The target is a gas vesicle protein from Chondromyces: MSERTDQEEILPLLLRPLVAVGVTIRLTFHTQGLLMSGVLISEGEYLKRLLEQVIAGTRAAEGEQSKAVAEGLEGLRAQVMALPEEVDGTAPFLHFRDVRIHYGVGTDRTATLWRVRSSAIDGISLESLDHERRFS

The starting design is a 66-residue minibinder: SSNMSAEGRRLMAAAEDFLDAISAVEGVSREEREKFLSIARGVEPEKVMELFVELLEAYADYLRRR

Predicted structure:
């Protein structure tokens, strides 16, 4: 395990700077027998979106206990948003939004957020399955 | 280091409030809460973020099962 280092670090190292400058990158990747696509996002953006989903779900549950949990989550979100946005690039994950899981035949499944260990990616493509090249 | 300590404390305080509220809903046992917080207190802010992602994903799964 300690010997799989440079290859796993290089992929996030190359891609994260593009996300940091605001480039929208939709990737197609193969992991654990699944073909998936999604928009690459930072860990911070992933956490912010995850918190928003959990807060909304907690508020929909109603009740005094749900209010207390939602207030705690709002406080947590405030502290997360106060952290520096710079990402050191040491995390072993890539984070995605607007994910599609391609089963090959029939209906694709979707997920709003997904993260995957870089080491679990068997293949990757920068071409998006959602957009075809335009003819002019 | 010193920025991590101050911001880390505020982040930990917010996490404690969240975990206290969840324990009242019986989503997280007090023993699990204390174990998580003990680990999080010993790490740098970026590692605390990773721990919070795991915690939030588990809680999101719990909400979906309800």
């Amino acid at each position: 395990m300690s010997e799989r280092t440079d290859q796993e670090e290089i992929l996030p190292l190359l891609l994260r700077p593009l996300v940091a400058v605001g480039v929208t990158i939709r990737l197609t990747f193969h992991t654990q027998g699944l073909l998936m696509s999604g928009v690459l996002i930072s860990e911070g953006e992933y956490l912010k979106r995850l918190l928003e989903q959990v807060i909304a779900g907690t508020r929909a549950a109603e009740g005094e206990q749900s209010k207390a949990v939602a207030e705690g989550l709002e406080g947590l979100r405030a502290q997360v948003m106060a952290l520096p946005e710079e990402v050191d690039g040491t995390a072993p994950f890539l984070h995605f939004r607007d994910v599609r899981i391609h089963y090959g035949v029939g209906t694709d499944r979707t997920a709003t957020l997904w993260r995957v260990r870089s080491s679990a990616i068997d293949g990757i493509s920068l071409e998006s399955l959602d957009h075809e090249r335009r003819f002019s | 280091s010193s920025n991590m300590s101050a911001e880390g404390r505020r982040l930990m305080a917010a996490a404690e409030d969240f975990l206290d509220a969840i324990s009242a809903v019986e989503g997280v046992s007090r023993e699990e809460r204390e174990k998580f917080l003990s680990i999080a207190r010993g790490v740098e802010p970026e590692k605390v973020m990773e721990l919070f992602v795991e915690l939030l994903e588990a809680y999101a799964d719990y909400l979906r099962r309800r």

The site is largely helical and nonpolar. Binder helix 1 lies along target Val69, Leu73, Leu76 and Leu83, while helix 3 covers target Tyr46, Leu47, Leu50 and Val54 and reaches Arg115 on a target strand. All structures and binding effects here are computed, not measured. Each mutant is made from the template, the best binder so far, and residues belong to the binder unless marked as the target's.

Is a mutant with methionine in place of Leu11, threonine in place of Glu46, alanine in place of Glu54 and isoleucine in place of Tyr59 a gain, a loss or neutral for binding?

Result: A large predicted loss. In the template, Leu11 rests against target Gln79 and Tyr59 against target Val54 and Val69, while both glutamates only graze the site. The mutant cannot be placed reliably, and no single substitution can be blamed.

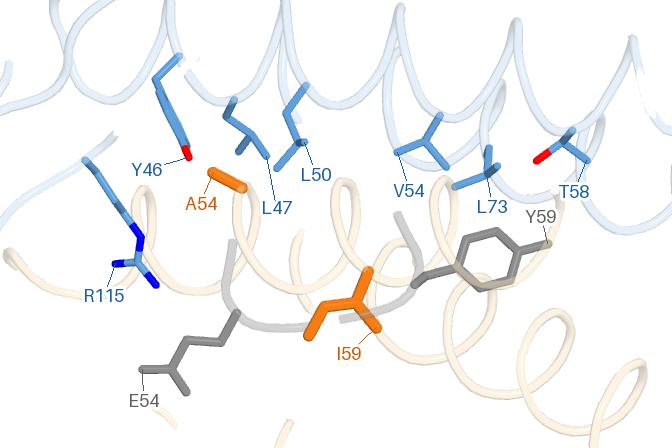
Isoleucine in place of Tyr59 and alanine in place of Glu54, overlaid on the template's pose, with old side chains gray, new ones orange and target residues, including Val54 and Arg115, blue. Dashes in these pictures mark polar contacts in a single prediction; the discussion ignores those that don't recur across predictions.

Does the mutant with methionine in place of Glu26 hold the target more tightly?

Result: Seemingly not; its predicted grip loosens. Glu26 sits in a loop without lasting target contact, and the mutant's position is uncertain, so contacts do not explain the decline.

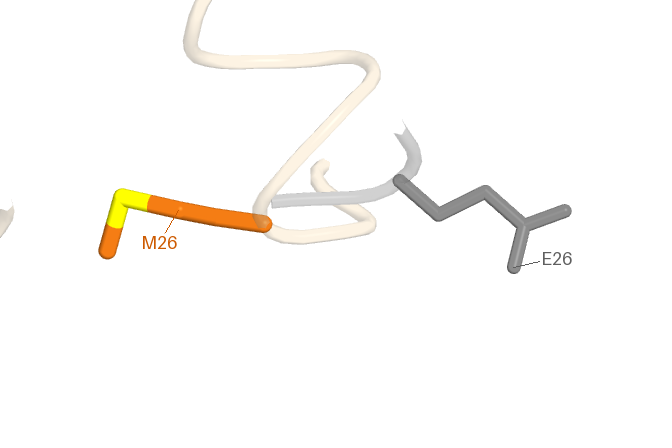
Methionine in place of Glu26, overlaid on the template's pose, with no target residue close enough to draw.

What happens to binding with asparagine in place of both Leu11 and Glu46, glutamine in place of Glu50 and tyrosine in place of Leu56?

Result: Predicted binding decreases sharply, and no dependable complex emerges. Leu56 normally nestles against target Leu50 and Leu51, where a bulkier, more polar tyrosine may fit badly. Leu11 also gives up its nonpolar side chain, and both marginal glutamates their charge, so the cause may be shared.

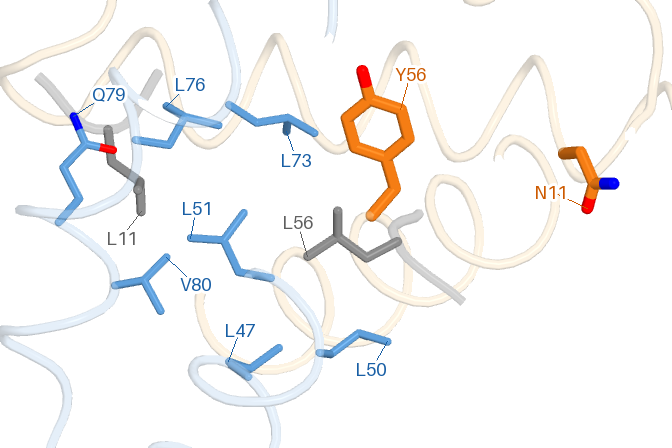
Tyrosine in place of Leu56 and asparagine in place of Leu11, with target Leu50, Leu51 and Gln79.

Leucine in place of Glu54: keep or toss?

Result: Toss; predicted binding worsens. Glu54, on helix 3, only brushes target Arg115, yet the mutant has no clear placement. A negative charge near that arginine may help even without close contact.

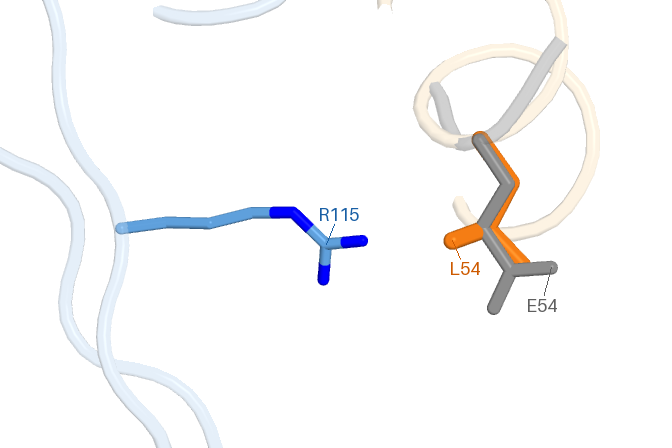
Leucine in place of Glu54, with target Arg115.

Is my colleague correct that asparagine in place of Leu11, on its own, weakens binding?

Result: Yes, according to the prediction. Leucine leans on target Gln79 from helix 1, and a shorter, polar asparagine probably covers that surface less well, although no trustworthy model of the mutant complex confirms this.

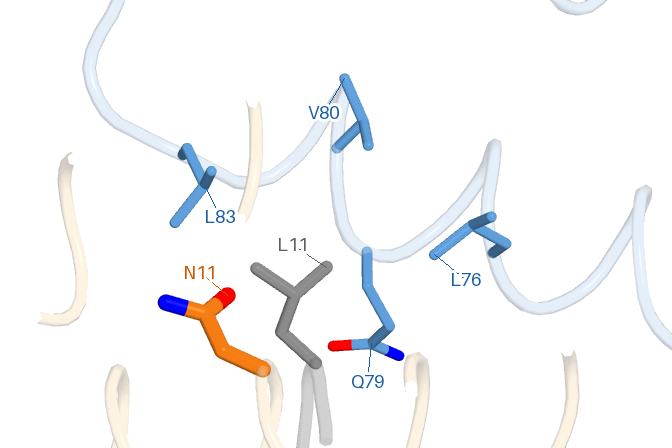
Asparagine in place of Leu11, overlaid on the template's pose, with target Leu76, Gln79, Val80 and Leu83.

How would you label serine in place of Glu7, leucine in place of Arg10, tryptophan in place of Val53 and valine in place of Leu56: gain, loss or neutral?

Result: A large computed loss, with no convincing bound arrangement. In the template, Glu7 meets target Leu83, Arg10 skims target Gln79, and Val53 sits against target Tyr46 and Arg115. Tryptophan might crowd that last spot, and valine might fall short of target Leu50 and Leu51, but neither is tested alone.

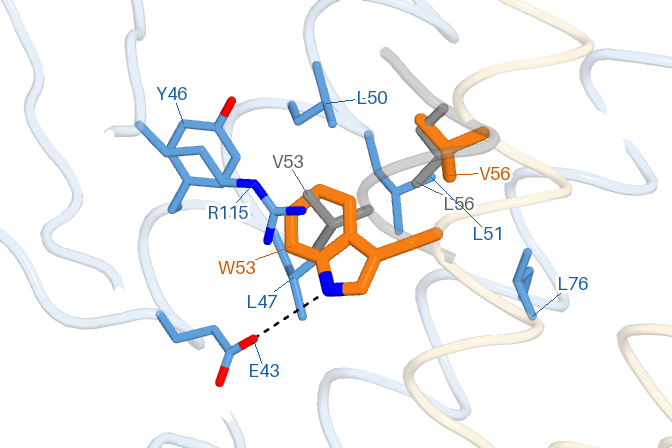
Tryptophan in place of Val53 and valine in place of Leu56, with target Tyr46, Leu50, Leu51 and Arg115.

Is the grip tighter with isoleucine in place of Glu7, valine in place of Ala21, glutamate in place of Lys47 and threonine in place of Val53?

Result: Seemingly yes; predicted binding improves, and all four substitutions enter the template. Ile7 keeps target Leu83 and adds target Val87. Val21 touches target Val69, Gly72 and Leu73, where alanine reached target Ala68 and Val69. Thr53 retains valine's partners, and position 47 stays off the interface. Other contacts shift both ways, with Glu46 settling against target Thr90. Fuller nonpolar packing along helix 1 is a plausible reason, but the credit belongs to the set.

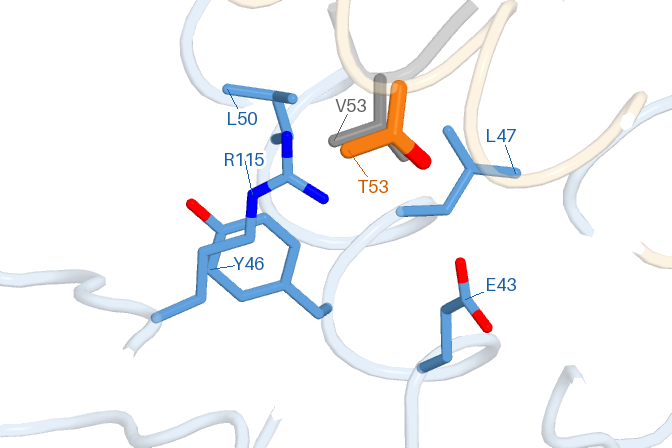
Threonine in place of Val53, with target Tyr46 and Arg115.

Suppose proline goes in place of Glu46. What happens to binding?

Result: Predicted binding increases greatly, and Pro46 joins the template. Its contact moves from target Thr90 to Val87 in the same target loop, while Leu56 trades target Leu51 for target Leu47. The compact, nonpolar ring probably suits valine, and its rigidity may steady the beginning of helix 3, where proline is easier to accommodate than in mid-helix.

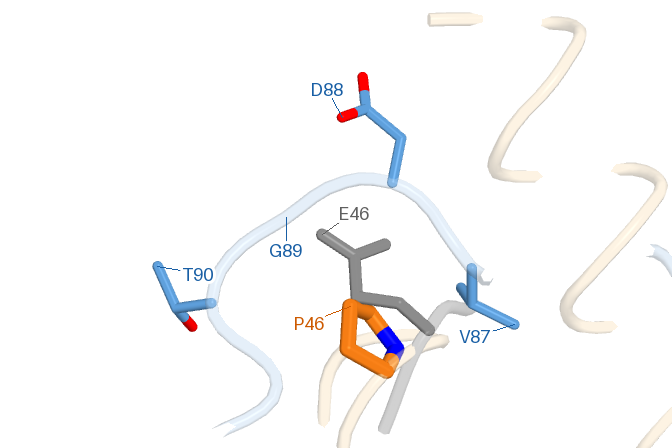
Proline in place of Glu46, with target Val87, Asp88, Gly89 and Thr90.

Tyrosine in place of Ile7, leucine in place of Pro46, methionine in place of Thr53 and valine in place of Tyr59: keep or toss?

Result: Toss; modelled binding worsens markedly. Positions 7 and 59 keep their partners, and Met53 adds target Glu43 and Leu47. However, Leu46 hardly reaches target Val87, Met49 lets go of target Glu43 and Val87, and Asp17 leaves target Leu76. Looser packing on the target loop may outweigh the added contacts.

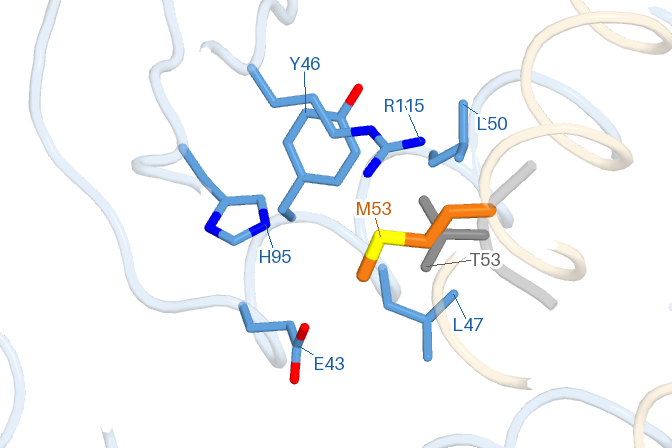
Methionine in place of Thr53, with target Glu43, Tyr46, Leu47 and Arg115.

My colleague thinks the mutant with glutamate in place of Met4 binds more poorly than the template. Is that so?

Result: Yes, it is predicted to bind far more poorly. Met4, early in helix 1, lies against target Asp88, whereas glutamate finds no stable partner. Repulsion between the two acids is a likely cause. Ile7 also loses target Val87, and Leu56 loses target Leu47.

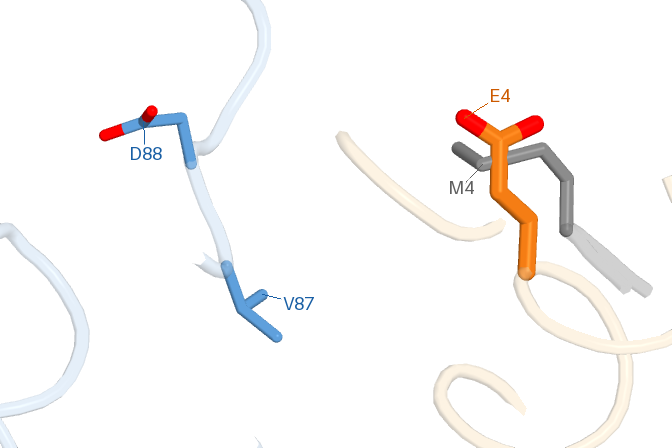
Glutamate in place of Met4, with target Val87 and Asp88.

Gain, loss or neutral: glutamate in place of Asp17, asparagine in place of Val25, serine in place of Pro46 and arginine in place of Met49?

Result: A predicted loss. Glu17 preserves the hydrogen bond to target Gln79, while Asn25 drops target Gln65. Ser46 exchanges packing against target Val87 for a hydrogen bond to target Thr90, and Arg49 forms a salt bridge with target Glu43 but leaves target Leu47. The new polar bonds apparently fail to repay the lost packing.

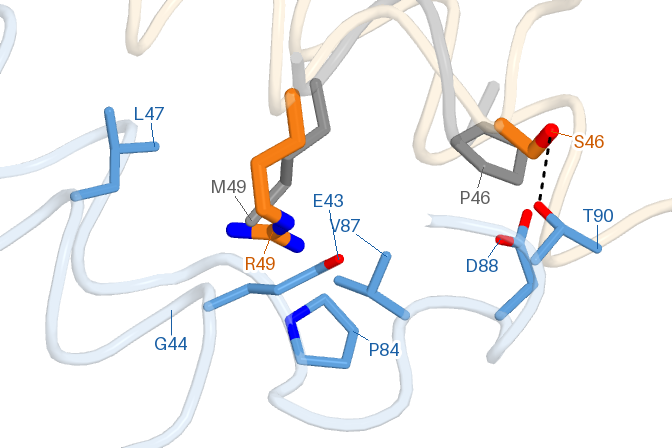
Arginine in place of Met49 and serine in place of Pro46, with target Glu43, Leu47, Val87 and Thr90.

Does valine in place of Pro45 give a firmer hold?

Result: Seemingly not; the computed hold is much weaker. Both side chains only skim target Val87, but helix 1 contacts rearrange: Ile7, Leu11 and Asp17 lose target Val87, Leu83 and Leu76 respectively, while Ala14, Phe18 and Val21 gain partners. Pro45 may act indirectly, by shaping the start of helix 3.

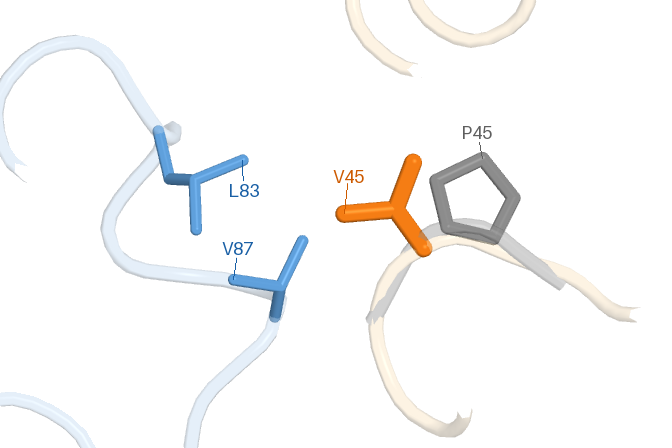
Valine in place of Pro45, with the template overlaid on the new pose beside target Leu83 and Val87.

If I introduce glutamate in place of Met4 and serine in place of Ala13, how does binding respond?

Result: It is expected to fall steeply. Position 4 again loses target Asp88, while position 13 remains at the fringe of target Gln79. Glu4 is very costly alone, so it probably accounts for this decline.

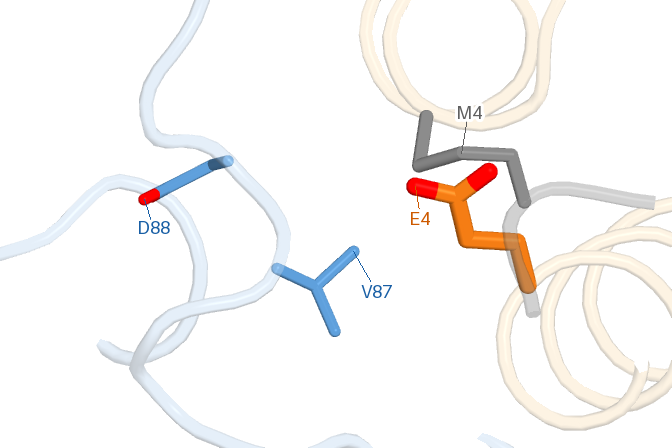
Glutamate in place of Met4, shown with target Val87 and Asp88.

Serine in place of Ala13 with valine in place of Pro45: keep or toss?

Result: Toss; predicted binding is far worse. Ser13 loses alanine's faint contact with target Gln79, both Ile7 and Pro46 come off target Val87, and Ala14 replaces Asp17 against target Leu76. The resemblance to Val45 alone suggests that losing proline is the main problem.

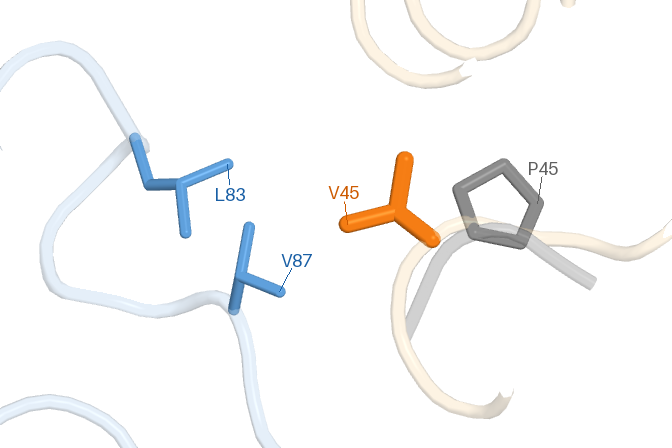
Valine in place of Pro45 near target Leu83 and Val87, with the template laid onto the mutant's pose.

A colleague expects weaker binding with aspartate in place of Glu16, threonine in place of Pro46, lysine in place of Met49 and leucine in place of Thr53. Do you agree?

Result: Yes, modelled binding is much weaker. Position 16 stays clear of the site, and Leu53 adds target Glu43 and Leu47. Lys49 pairs its charge with target Glu43 but gives up target Leu47 and Val87, and Thr46 also loses that valine. Again, a salt bridge seems a poor exchange for nonpolar packing, though the individual effects cannot be separated.

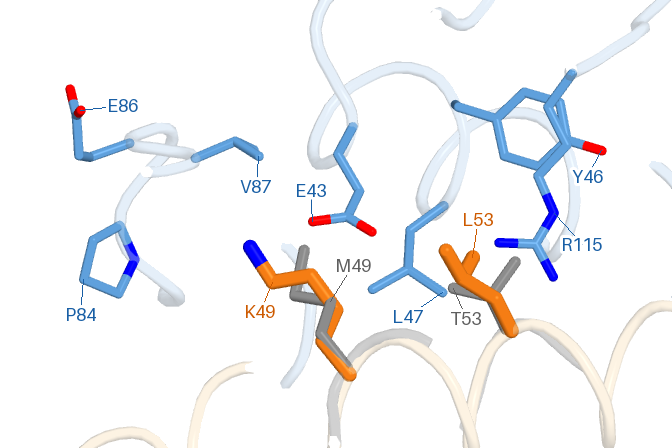
Leucine in place of Thr53 and lysine in place of Met49, with target Glu43, Tyr46, Leu47 and Val87.

Would you call glutamine in place of Val48 with tryptophan in place of Tyr62 a gain, a loss or neutral?

Result: A predicted gain, and both substitutions are kept. Neither helix 3 position makes sustained contact with the target, before or after. Leu56 shifts from target Leu47 back to target Leu51, but the contacts leave the improvement unexplained.

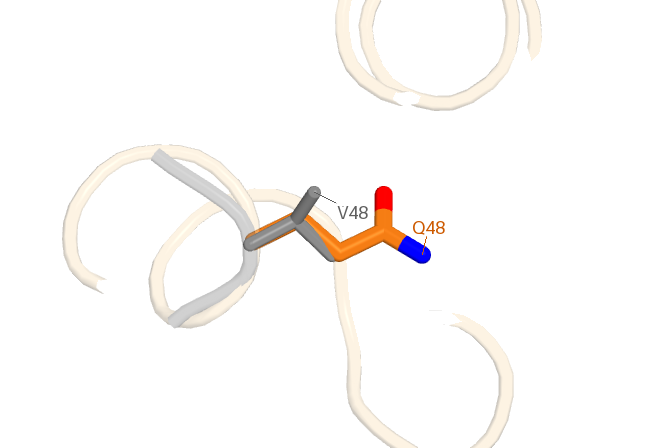
Glutamine in place of Val48, with no target residue near enough to show.

That mutant is the best design overall, predicted to bind far better than the start. It carries Ile7, Val21, Pro46, Glu47, Gln48, Thr53 and Trp62: SSNMSAIGRRLMAAAEDFLDVISAVEGVSREEREKFLSIARGVEPPEQMELFTELLEAYADWLRRR

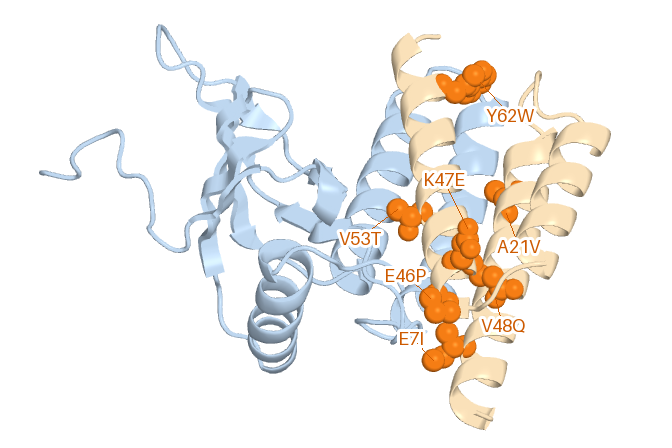
The whole final complex, with the target pale blue, the binder pale orange and side chains that differ from the start as orange spheres.

What does this target want from a binder?

The predictions favor nonpolar cover for the loop around target Val87, supplied by Met4, Ile7, Pro46 and Met49. Single substitutions give the clearest support to Met4, Pro46 and the neighboring Pro45. Along the target helices, the favored design uses hydrophobic Phe18, Val21, Val25, Phe52, Leu56, Tyr59 and Leu63, with Leu11 on target Leu83 and a compact Thr53 against target Tyr46. Polar bonds complete the interface: Asp17 with target Gln79, Glu57 with target Tyr46, and both Glu54 and Glu57 with target Arg115.

The predictions disfavor glutamate at position 4, asparagine at 11, methionine at 26, valine at 45 and leucine at 54. Less certainly, since the evidence comes from combined substitutions, they also disfavor replacing Pro46, Leu56 or Tyr59, enlarging position 53, or trading the packing of Met49 for a positive charge.